Designing a Minibinder Against a HicB Family Antitoxin

An exposed β-sheet poses a mixed chemical problem: a partner must cover nonpolar surface while satisfying the backbone groups and charges around it. Here the target is a bacterial HicB family antitoxin from a type II toxin-antitoxin system, and the binder is an 88-residue miniprotein.

Target sequence: MRYPIAIEPGTDGSAYGVIVPDLPGCFSAGNTLDEAVANAEEAILLFLEDAIEEGTMPPAASTLEALRSRADFSGWTWALANVDLAKLSTKAVRVNITVPDRLLTAIDSYAERHGETRSGFLTRAAMEAMRAA

Starting binder sequence: GFSAQIRLRIKEGGKFIAALAAFIDEEKKEIFYFQAGDENAMMERFSSLEELREAAEEFVESLDSEDREEILERVREAIDEAEEELRR

Predicted structure:
Amino acid sequence: MRYPIAIEPGTDGSAYGVIVPDLPGCFSAGNTLDEAVANAEEAILLFLEDAIEEGTMPPAASTLEALRSRADFSGWTWALANVDLAKLSTKAVRVNITVPDRLLTAIDSYAERHGETRSGFLTRAAMEAMRAA
Amino acid sequence: GFSAQIRLRIKEGGKFIAALAAFIDEEKKEIFYFQAGDENAMMERFSSLEELREAAEEFVESLDSEDREEILERVREAIDEAEEELRR
Repeated sequence: MRYPIAIEPGTDGSAYGVIVPDLPGCFSAGNTLDEAVANAEEAILLFLEDAIEEGTMPPAASTLEALRSRADFSGWTWALANVDLAKLSTKAVRVNITVPDRLLTAIDSYAERHGETRSGFLTRAAMEAMRAA
Repeated sequence: GFSAQIRLRIKEGGKFIAALAAFIDEEKKEIFYFQAGDENAMMERFSSLEELREAAEEFVESLDSEDREEILERVREAIDEAEEELRR
């Protein structure tokens, strides 16, 4: 999963500030560019963990083109932060549920076509439904 | 890294209200201050905790929230904790 990040360049030994425009309140900083990017990836993971714990779907990532047209980051450097959802620290809980058999077959077929497990599909679909509230 | 950090995300009924963050480098006398509320996120650089306090409190005063007083206390406590951490 990739999110655009806006990096305020460091000058004269100054560190770098980072904003993740699609994720409200997701901030980081670093003493080097590499550190600023790494810290941004960690900040994004923390944001996503909080969203999952609250049962909300994180915002979809914008395109770089859409974000670069905004005047509020004029002169900032843009990068893509790559975040591995497998690194989320939230614990999975085993649950038993009852689902209509034809719907379950449709879920499994859909998940397989999209490279998801049954559990992965249900988790994503639930977060999407809760975000629309 | 940084000598101290502040990270606050404020929600009411599960909805995002505001966020503040500060990353403090005591050796370089640099503070990276971030805020986000109803408007897009912004960043400022400060050289003192006094500037940080003024900016954070002004931001909280601007929030459209019935809990501004509680939020302000949380922000003040976070800054006080960071200041105490810097003395170590």

The target's strands present Ile19, Phe27 and Ala29, with the acidic Glu8, Asp50 and Glu54 nearby. All structures and outcomes below are computed rather than measured. Every mutation is in the binder, and mutations are carried forward only when they improve on the working design, the best so far.

The first design changes phenylalanine 32, a strand residue resting on target Ala15, to lysine. Against the target, this variant is predicted to perform better than the start, and it becomes the working design. The lysine keeps that contact, forms a salt bridge with target Glu8, and hydrogen bonds to Ser14 and the Ala15 backbone. An amine plausibly suits this polar loop better than a ring does.

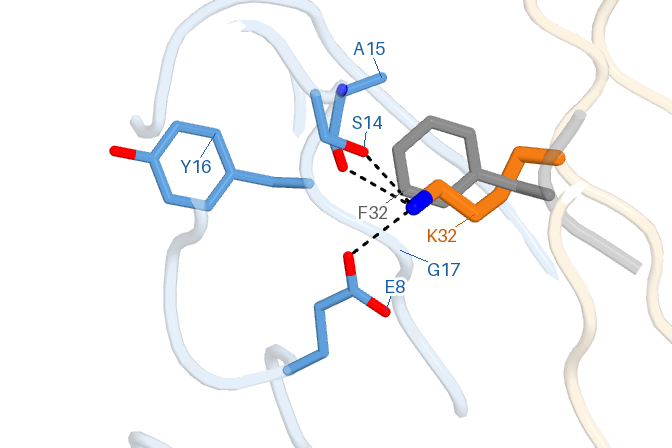
Phenylalanine 32 to lysine near target Glu8, Ser14 and Ala15, with the old side chain gray, the new orange and target residues blue. Throughout, dashed lines are the polar contacts of just the one model drawn; the text follows the consensus of the predictions, so the two can differ.

The next design changes phenylalanines 2 and 23 to tyrosine, arginine 9 to glutamate and glutamate 30 to leucine. Both rings touch target Ala29, the arginine pairs with Asp50, and the glutamate bonds to Ser14. The prediction: a far worse binder. No reliable pose emerges, so repulsion between the new glutamate and target Asp50 is only one possible cause.

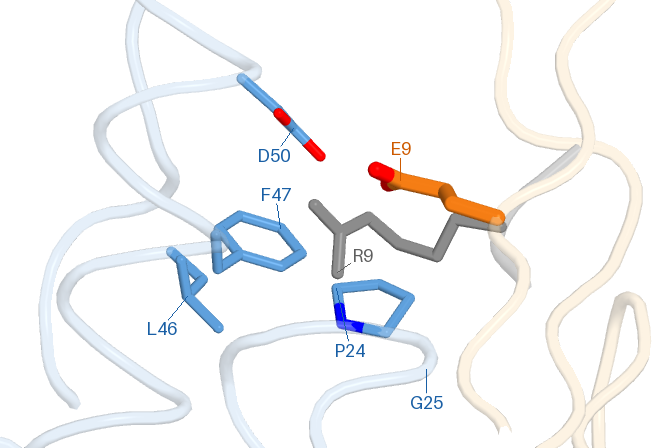
Arginine 9 to glutamate, overlaid on the earlier pose, near target Phe47 and Asp50.

Phenylalanine 23, which lies across target Phe27, Ser28 and Ala29, is then changed to leucine alone. I read the prediction as a large loss for binding. The complex cannot be placed with confidence, suggesting that this arrangement depends on the broad ring.

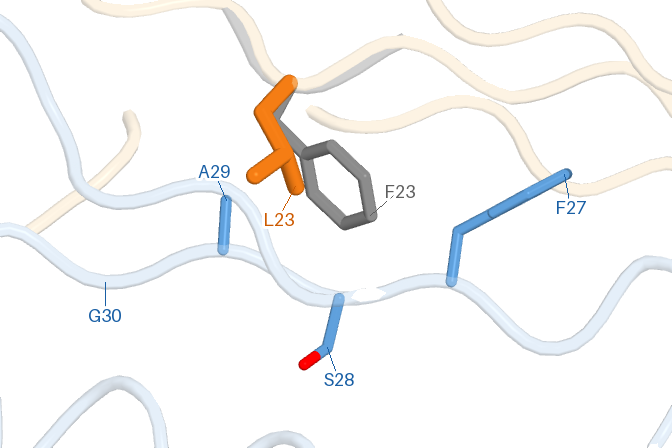
Phenylalanine 23 to leucine, overlaid on the earlier pose, near target Phe27, Ser28 and Ala29.

Alanine 19 to asparagine and glutamine 35 to isoleucine alter strand residues that respectively meet target Gly25 and graze Phe27. The variant is predicted to perform far worse than the working design. Its pose is uncertain, though asparagine may be hard to accommodate so near the target backbone.

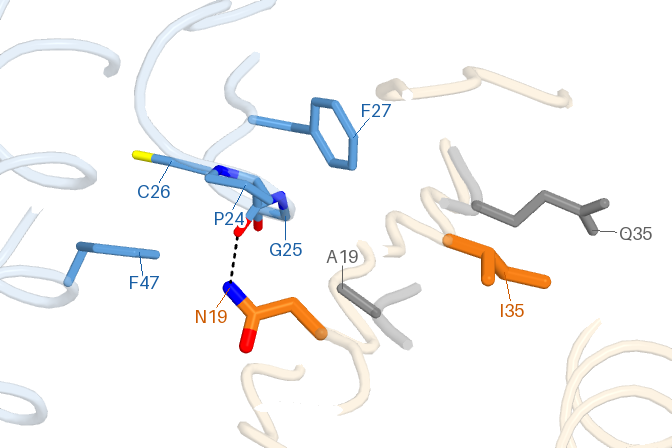
Alanine 19 to asparagine and glutamine 35 to isoleucine near target Gly25 and Phe27.

Alanine 19 to leucine revisits the contact with target Gly25, while lysine 32 to tyrosine replaces a partner of target Glu8. The computed result: a much worse binder. Again there is no dependable pose, and either crowding or the lost charge could be responsible.

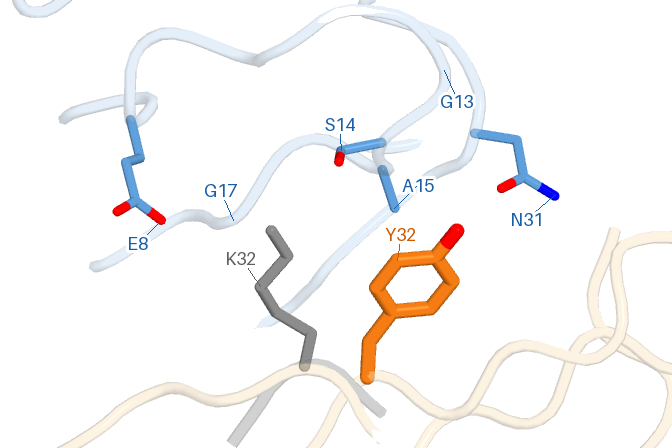
Lysine 32 to tyrosine near target Glu8, Ser14 and Ala15.

Phenylalanine 2 to tyrosine comes with lysine 11 to arginine. The original ring covers target Ala15, Ala29 and Gly30, and the lysine pairs with Glu54. As I see it, the pair is a predicted loss for binding. Tyrosine bonds to the target's Gly30 backbone and arginine keeps the salt bridge, while binder Gly1 loses a hydrogen bond to target Asn31. These small exchanges do not clearly explain the decline.

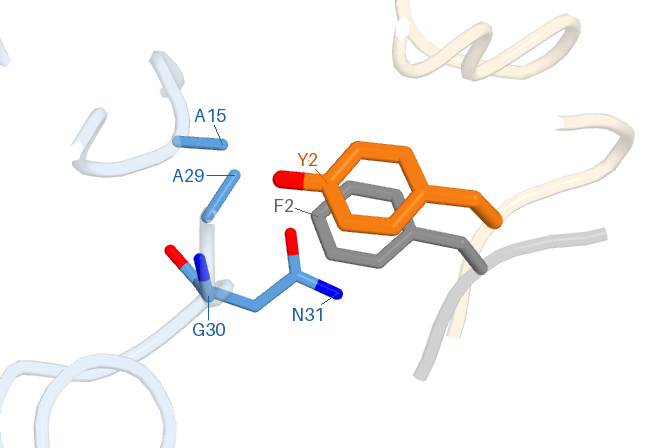
Phenylalanine 2 to tyrosine near target Ala15, Ala29 and Gly30.

Isoleucine 31 to valine accompanies methionine 43 to proline. The isoleucine has no lasting target contact, whereas the methionine, in a loop, lies against target Glu8 and Trp76. This variant is predicted to outperform the working design, and both mutations are kept. Proline retains those partners as its neighbours rearrange: binder Ala36 reaches target Phe27, and binder Asn40 leaves target Asp72 for Ile19 and Gly25, while binder Ala41 withdraws. Proline may favor a useful loop shape, but its effect is not isolated.

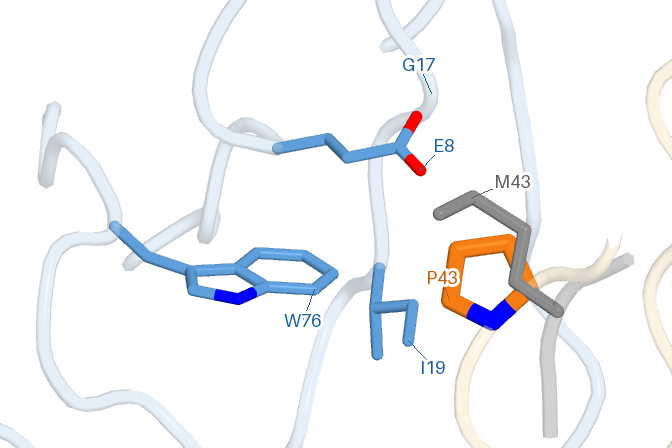
Methionine 43 to proline near target Glu8, Ile19 and Trp76.

The next design combines phenylalanine 23 to leucine, aspartate 25 to leucine, glutamate 30 to alanine and lysine 32 back to phenylalanine. The ring covers target Phe27 through Ala29, the aspartate brushes Asn31, and the other two bond to Ser14 and Ala15, with the lysine also reaching Glu8. The prediction: a better binder, so all four are carried forward. The pose shifts, binder Leu23 keeps the ring's partners, and binder Leu25 covers target Ala29, Gly30 and Asn31, while positions 30 and 32 disengage. Leucine 23, so costly alone, seems to be acceptable with new neighbours and a new pose.

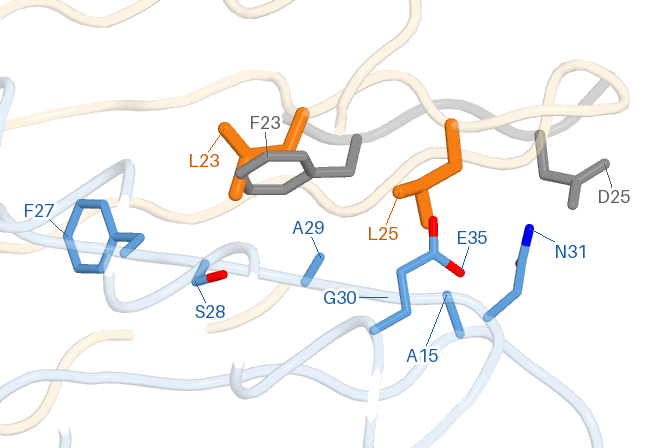
Phenylalanine 23 and aspartate 25 to leucine along target Phe27 through Asn31.

Lysine 29 to serine and glutamate 39 to valine follow. The lysine skims target Gly13 and Asn31, and the glutamate rests on Pro24. I take the computed outcome as a large loss for binding. Valine still meets target Pro24 and serine makes little contact, but binder Arg7 loses its hydrogen bond to the target's Phe27 backbone. Since binder Gln5 gains one there, the contacts explain the loss poorly.

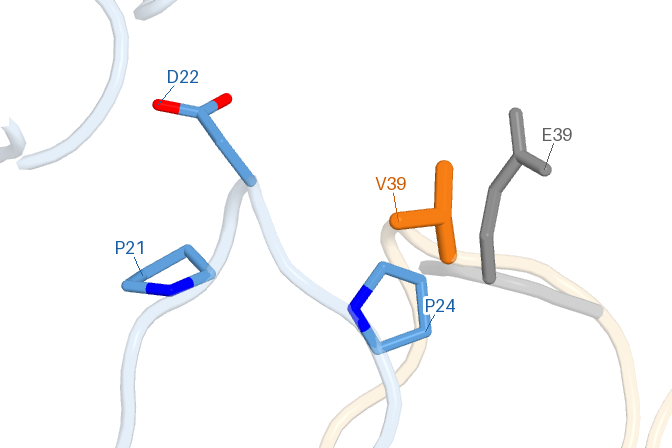
Glutamate 39 to valine near target Pro21, Asp22 and Pro24.

Phenylalanine 2, now against target Ala29 and Asn39, is changed to methionine. The variant is predicted to perform on par with the working design. Methionine holds only target Asn39, which suggests that a ring is dispensable here.

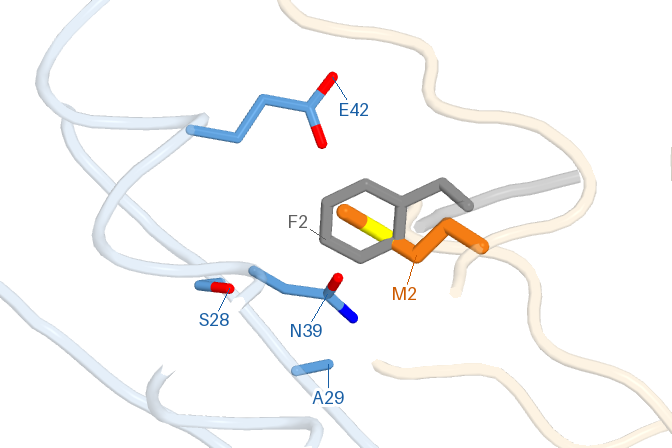
Phenylalanine 2 to methionine near target Ala29 and Asn39.

Asparagine 40 to aspartate alters a loop residue whose backbone now bonds to target Arg70. The modelled result: essentially no change in binding. The bond persists, presumably because it does not involve the binder's side chain.

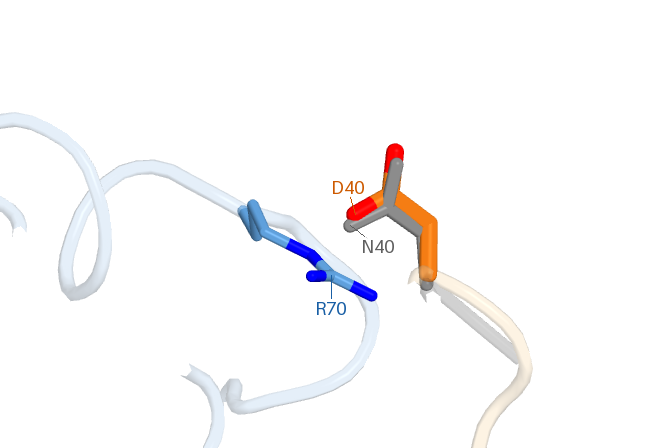
Asparagine 40 to aspartate near target Arg70.

Arginine 9 to leucine is paired with leucine 23 to valine. The arginine touches target Gly25 and Phe47 and pairs with Asp50, and the leucine spans target Phe27 through Ala29. To my eye, this is a predicted loss for binding. Binder Leu9 keeps only target Phe47, and the shorter valine no longer reaches Phe27. Both the missing charge and the reduced coverage may matter, even though binder Arg7 takes up target Asp50.

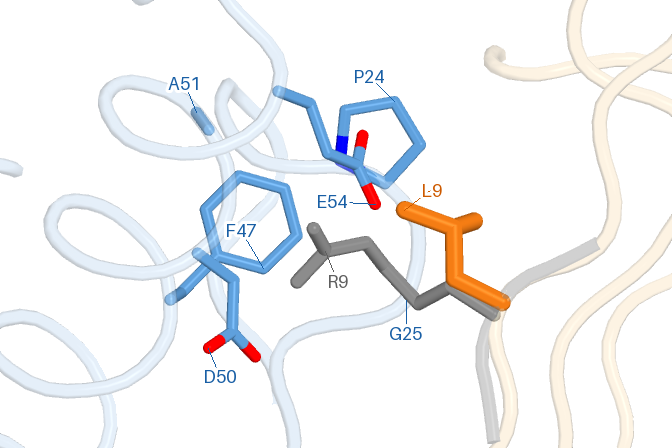
Arginine 9 to leucine near target Gly25, Phe47 and Asp50.

Arginine 9 to leucine recurs with phenylalanine 16 to methionine, glutamine 35 to isoleucine and arginine 45 to tyrosine. The old residues engage target Asp50, Pro24, the Gly25 backbone and Glu8, respectively. Against the target, this variant is expected to perform far worse than the working design. All four replacements still make contact, and tyrosine hydrogen bonds to target Glu8. However, the arginines' salt bridges and the glutamine's hydrogen bond disappear, and packing probably cannot compensate.

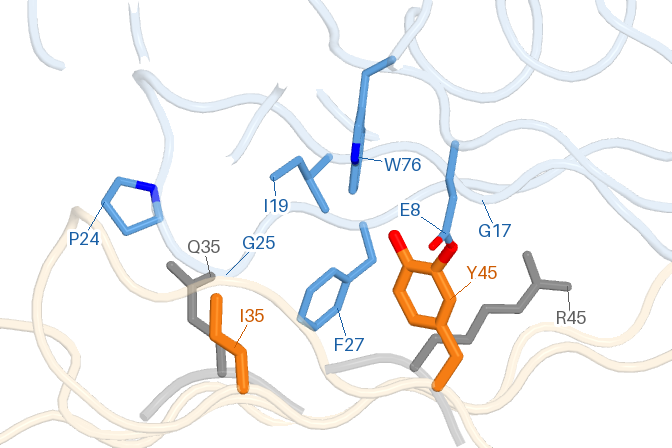
Arginine 45 to tyrosine and glutamine 35 to isoleucine near target Glu8, Gly25, Phe27 and Trp76.

Another design changes phenylalanine 2 to leucine, arginine 9 to methionine, leucine 25 to glutamine and methionine 42 to glutamate. Positions 2 and 25 touch target Ala29, the arginine pairs with Asp50, and the methionine lies against Asp72, Phe73 and Trp76. The prediction: a worse binder. Glutamine bonds to target Asn31, but binder Leu2 scarcely makes contact, Met9 cannot form the salt bridge, and Glu42 disengages. A carboxylate probably suits that aromatic, acidic patch poorly, although the blame may be shared.

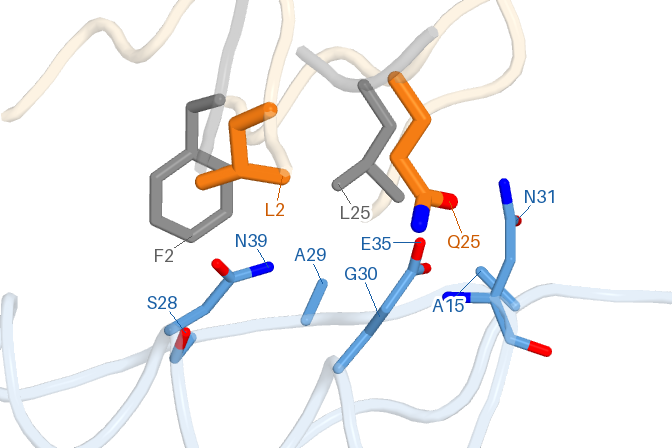
Leucine 25 to glutamine and phenylalanine 2 to leucine near target Ala29, Asn31 and Asn39.

Alanine 19 to glycine removes a methyl from target Gly25 and Phe27, while leucine 25 to aspartate alters the cover over Ala29 through Asn31. I regard the computed effect as a non-event for binding. Glycine makes only glancing contact, but aspartate bonds to target Asn31, and binder Phe2 moves onto target Ala15, Gly30 and Asn31, perhaps substituting for the leucine.

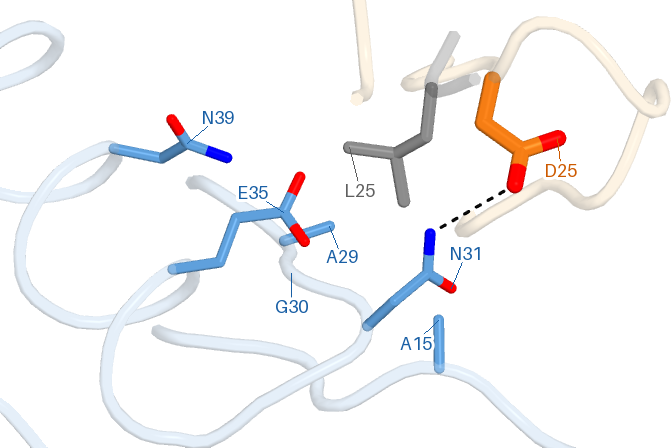
Leucine 25 to aspartate near target Ala29, Gly30 and Asn31.

Lysine 29, which only grazes target Gly13 and Asn31, is changed to glutamine. The variant is predicted to match the working design. Glutamine bonds to the target's Gly13 backbone and leans on Asn31, but such peripheral contacts may do little more than replace water.

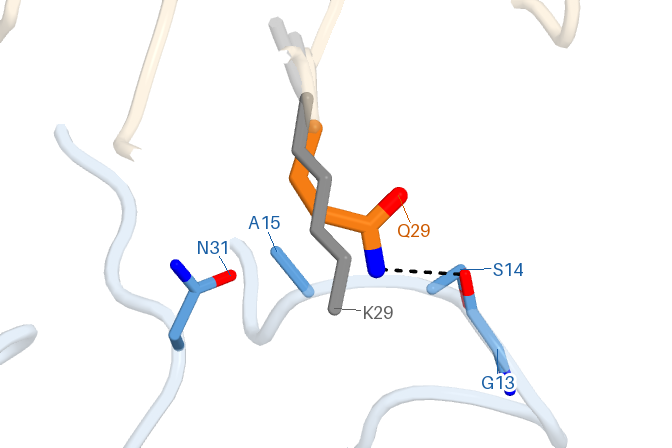
Lysine 29 to glutamine near target Gly13 and Asn31.

Glutamine 35 to tryptophan comes with methionine 42 to serine. The glutamine bonds to the target's Gly25 backbone, and the methionine contacts Asp72, Phe73 and Trp76. The modelled outcome: a worse binder. Tryptophan spreads over target Pro21, Pro24 and Phe27 but forfeits the hydrogen bond, while serine bonds to Asp72 and leaves both aromatic rings. Either loss could outweigh the gains.

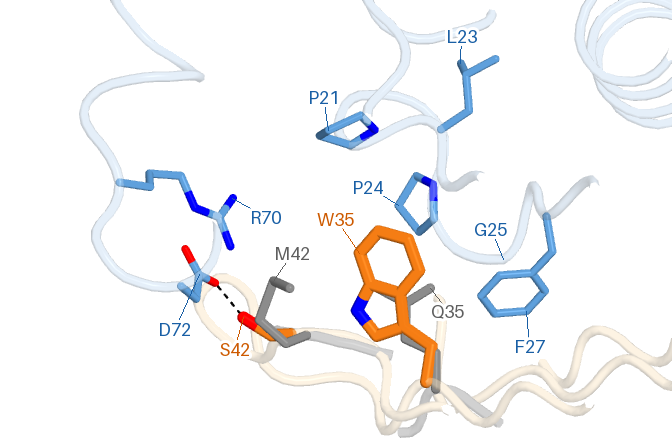
Glutamine 35 to tryptophan and methionine 42 to serine near target Pro24, Gly25, Phe27 and Asp72.

The best design overall is the eighth, which differs from the start by Leu23, Leu25, Ala30, Val31 and Pro43. It is predicted to bind far better than the start, with a confidently modelled interface.

Final binder sequence: GFSAQIRLRIKEGGKFIAALAALILEEKKAVFYFQAGDENAMPERFSSLEELREAAEEFVESLDSEDREEILERVREAIDEAEEELRR

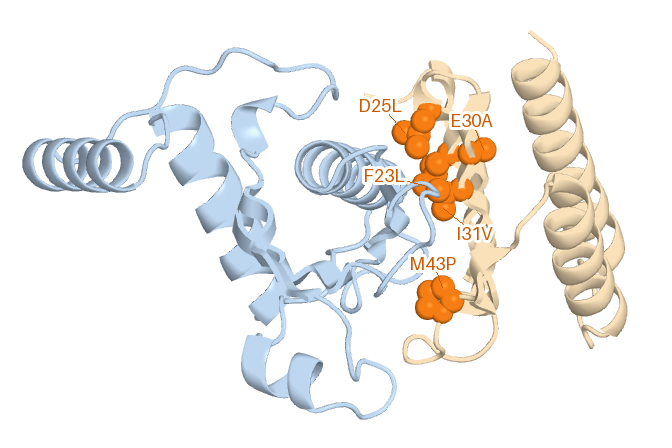
The final complex, with the target pale blue, the binder pale orange and side chains that differ from the start as orange spheres.

The predictions favor a binder that covers target Ile19, Phe27 and Ala29 with largely nonpolar side chains, supplied here by binder Ala19, Ala21, Leu23, Leu25, Val31, Tyr33 and Pro43. Around this centre they favor positive charge, with binder Arg9, Lys11 and Arg45 facing target Asp50, Glu54 and Glu8. Hydrogen bonds from binder Arg7, Tyr33 and Gln35 to the target backbone, and a nonpolar Met42 against target Phe73 and Trp76, complete the interface.

Binder positions 2, 25, 29 and 40 tolerate some substitutions. The predictions disfavor designs that remove arginine 9, enlarge alanine 19, replace glutamine 35 or make position 42 polar, although this evidence comes from combined mutations. Position 23 appears to need a hydrophobic side chain that reaches target Phe27, and whether leucine suffices depends on the residues around it.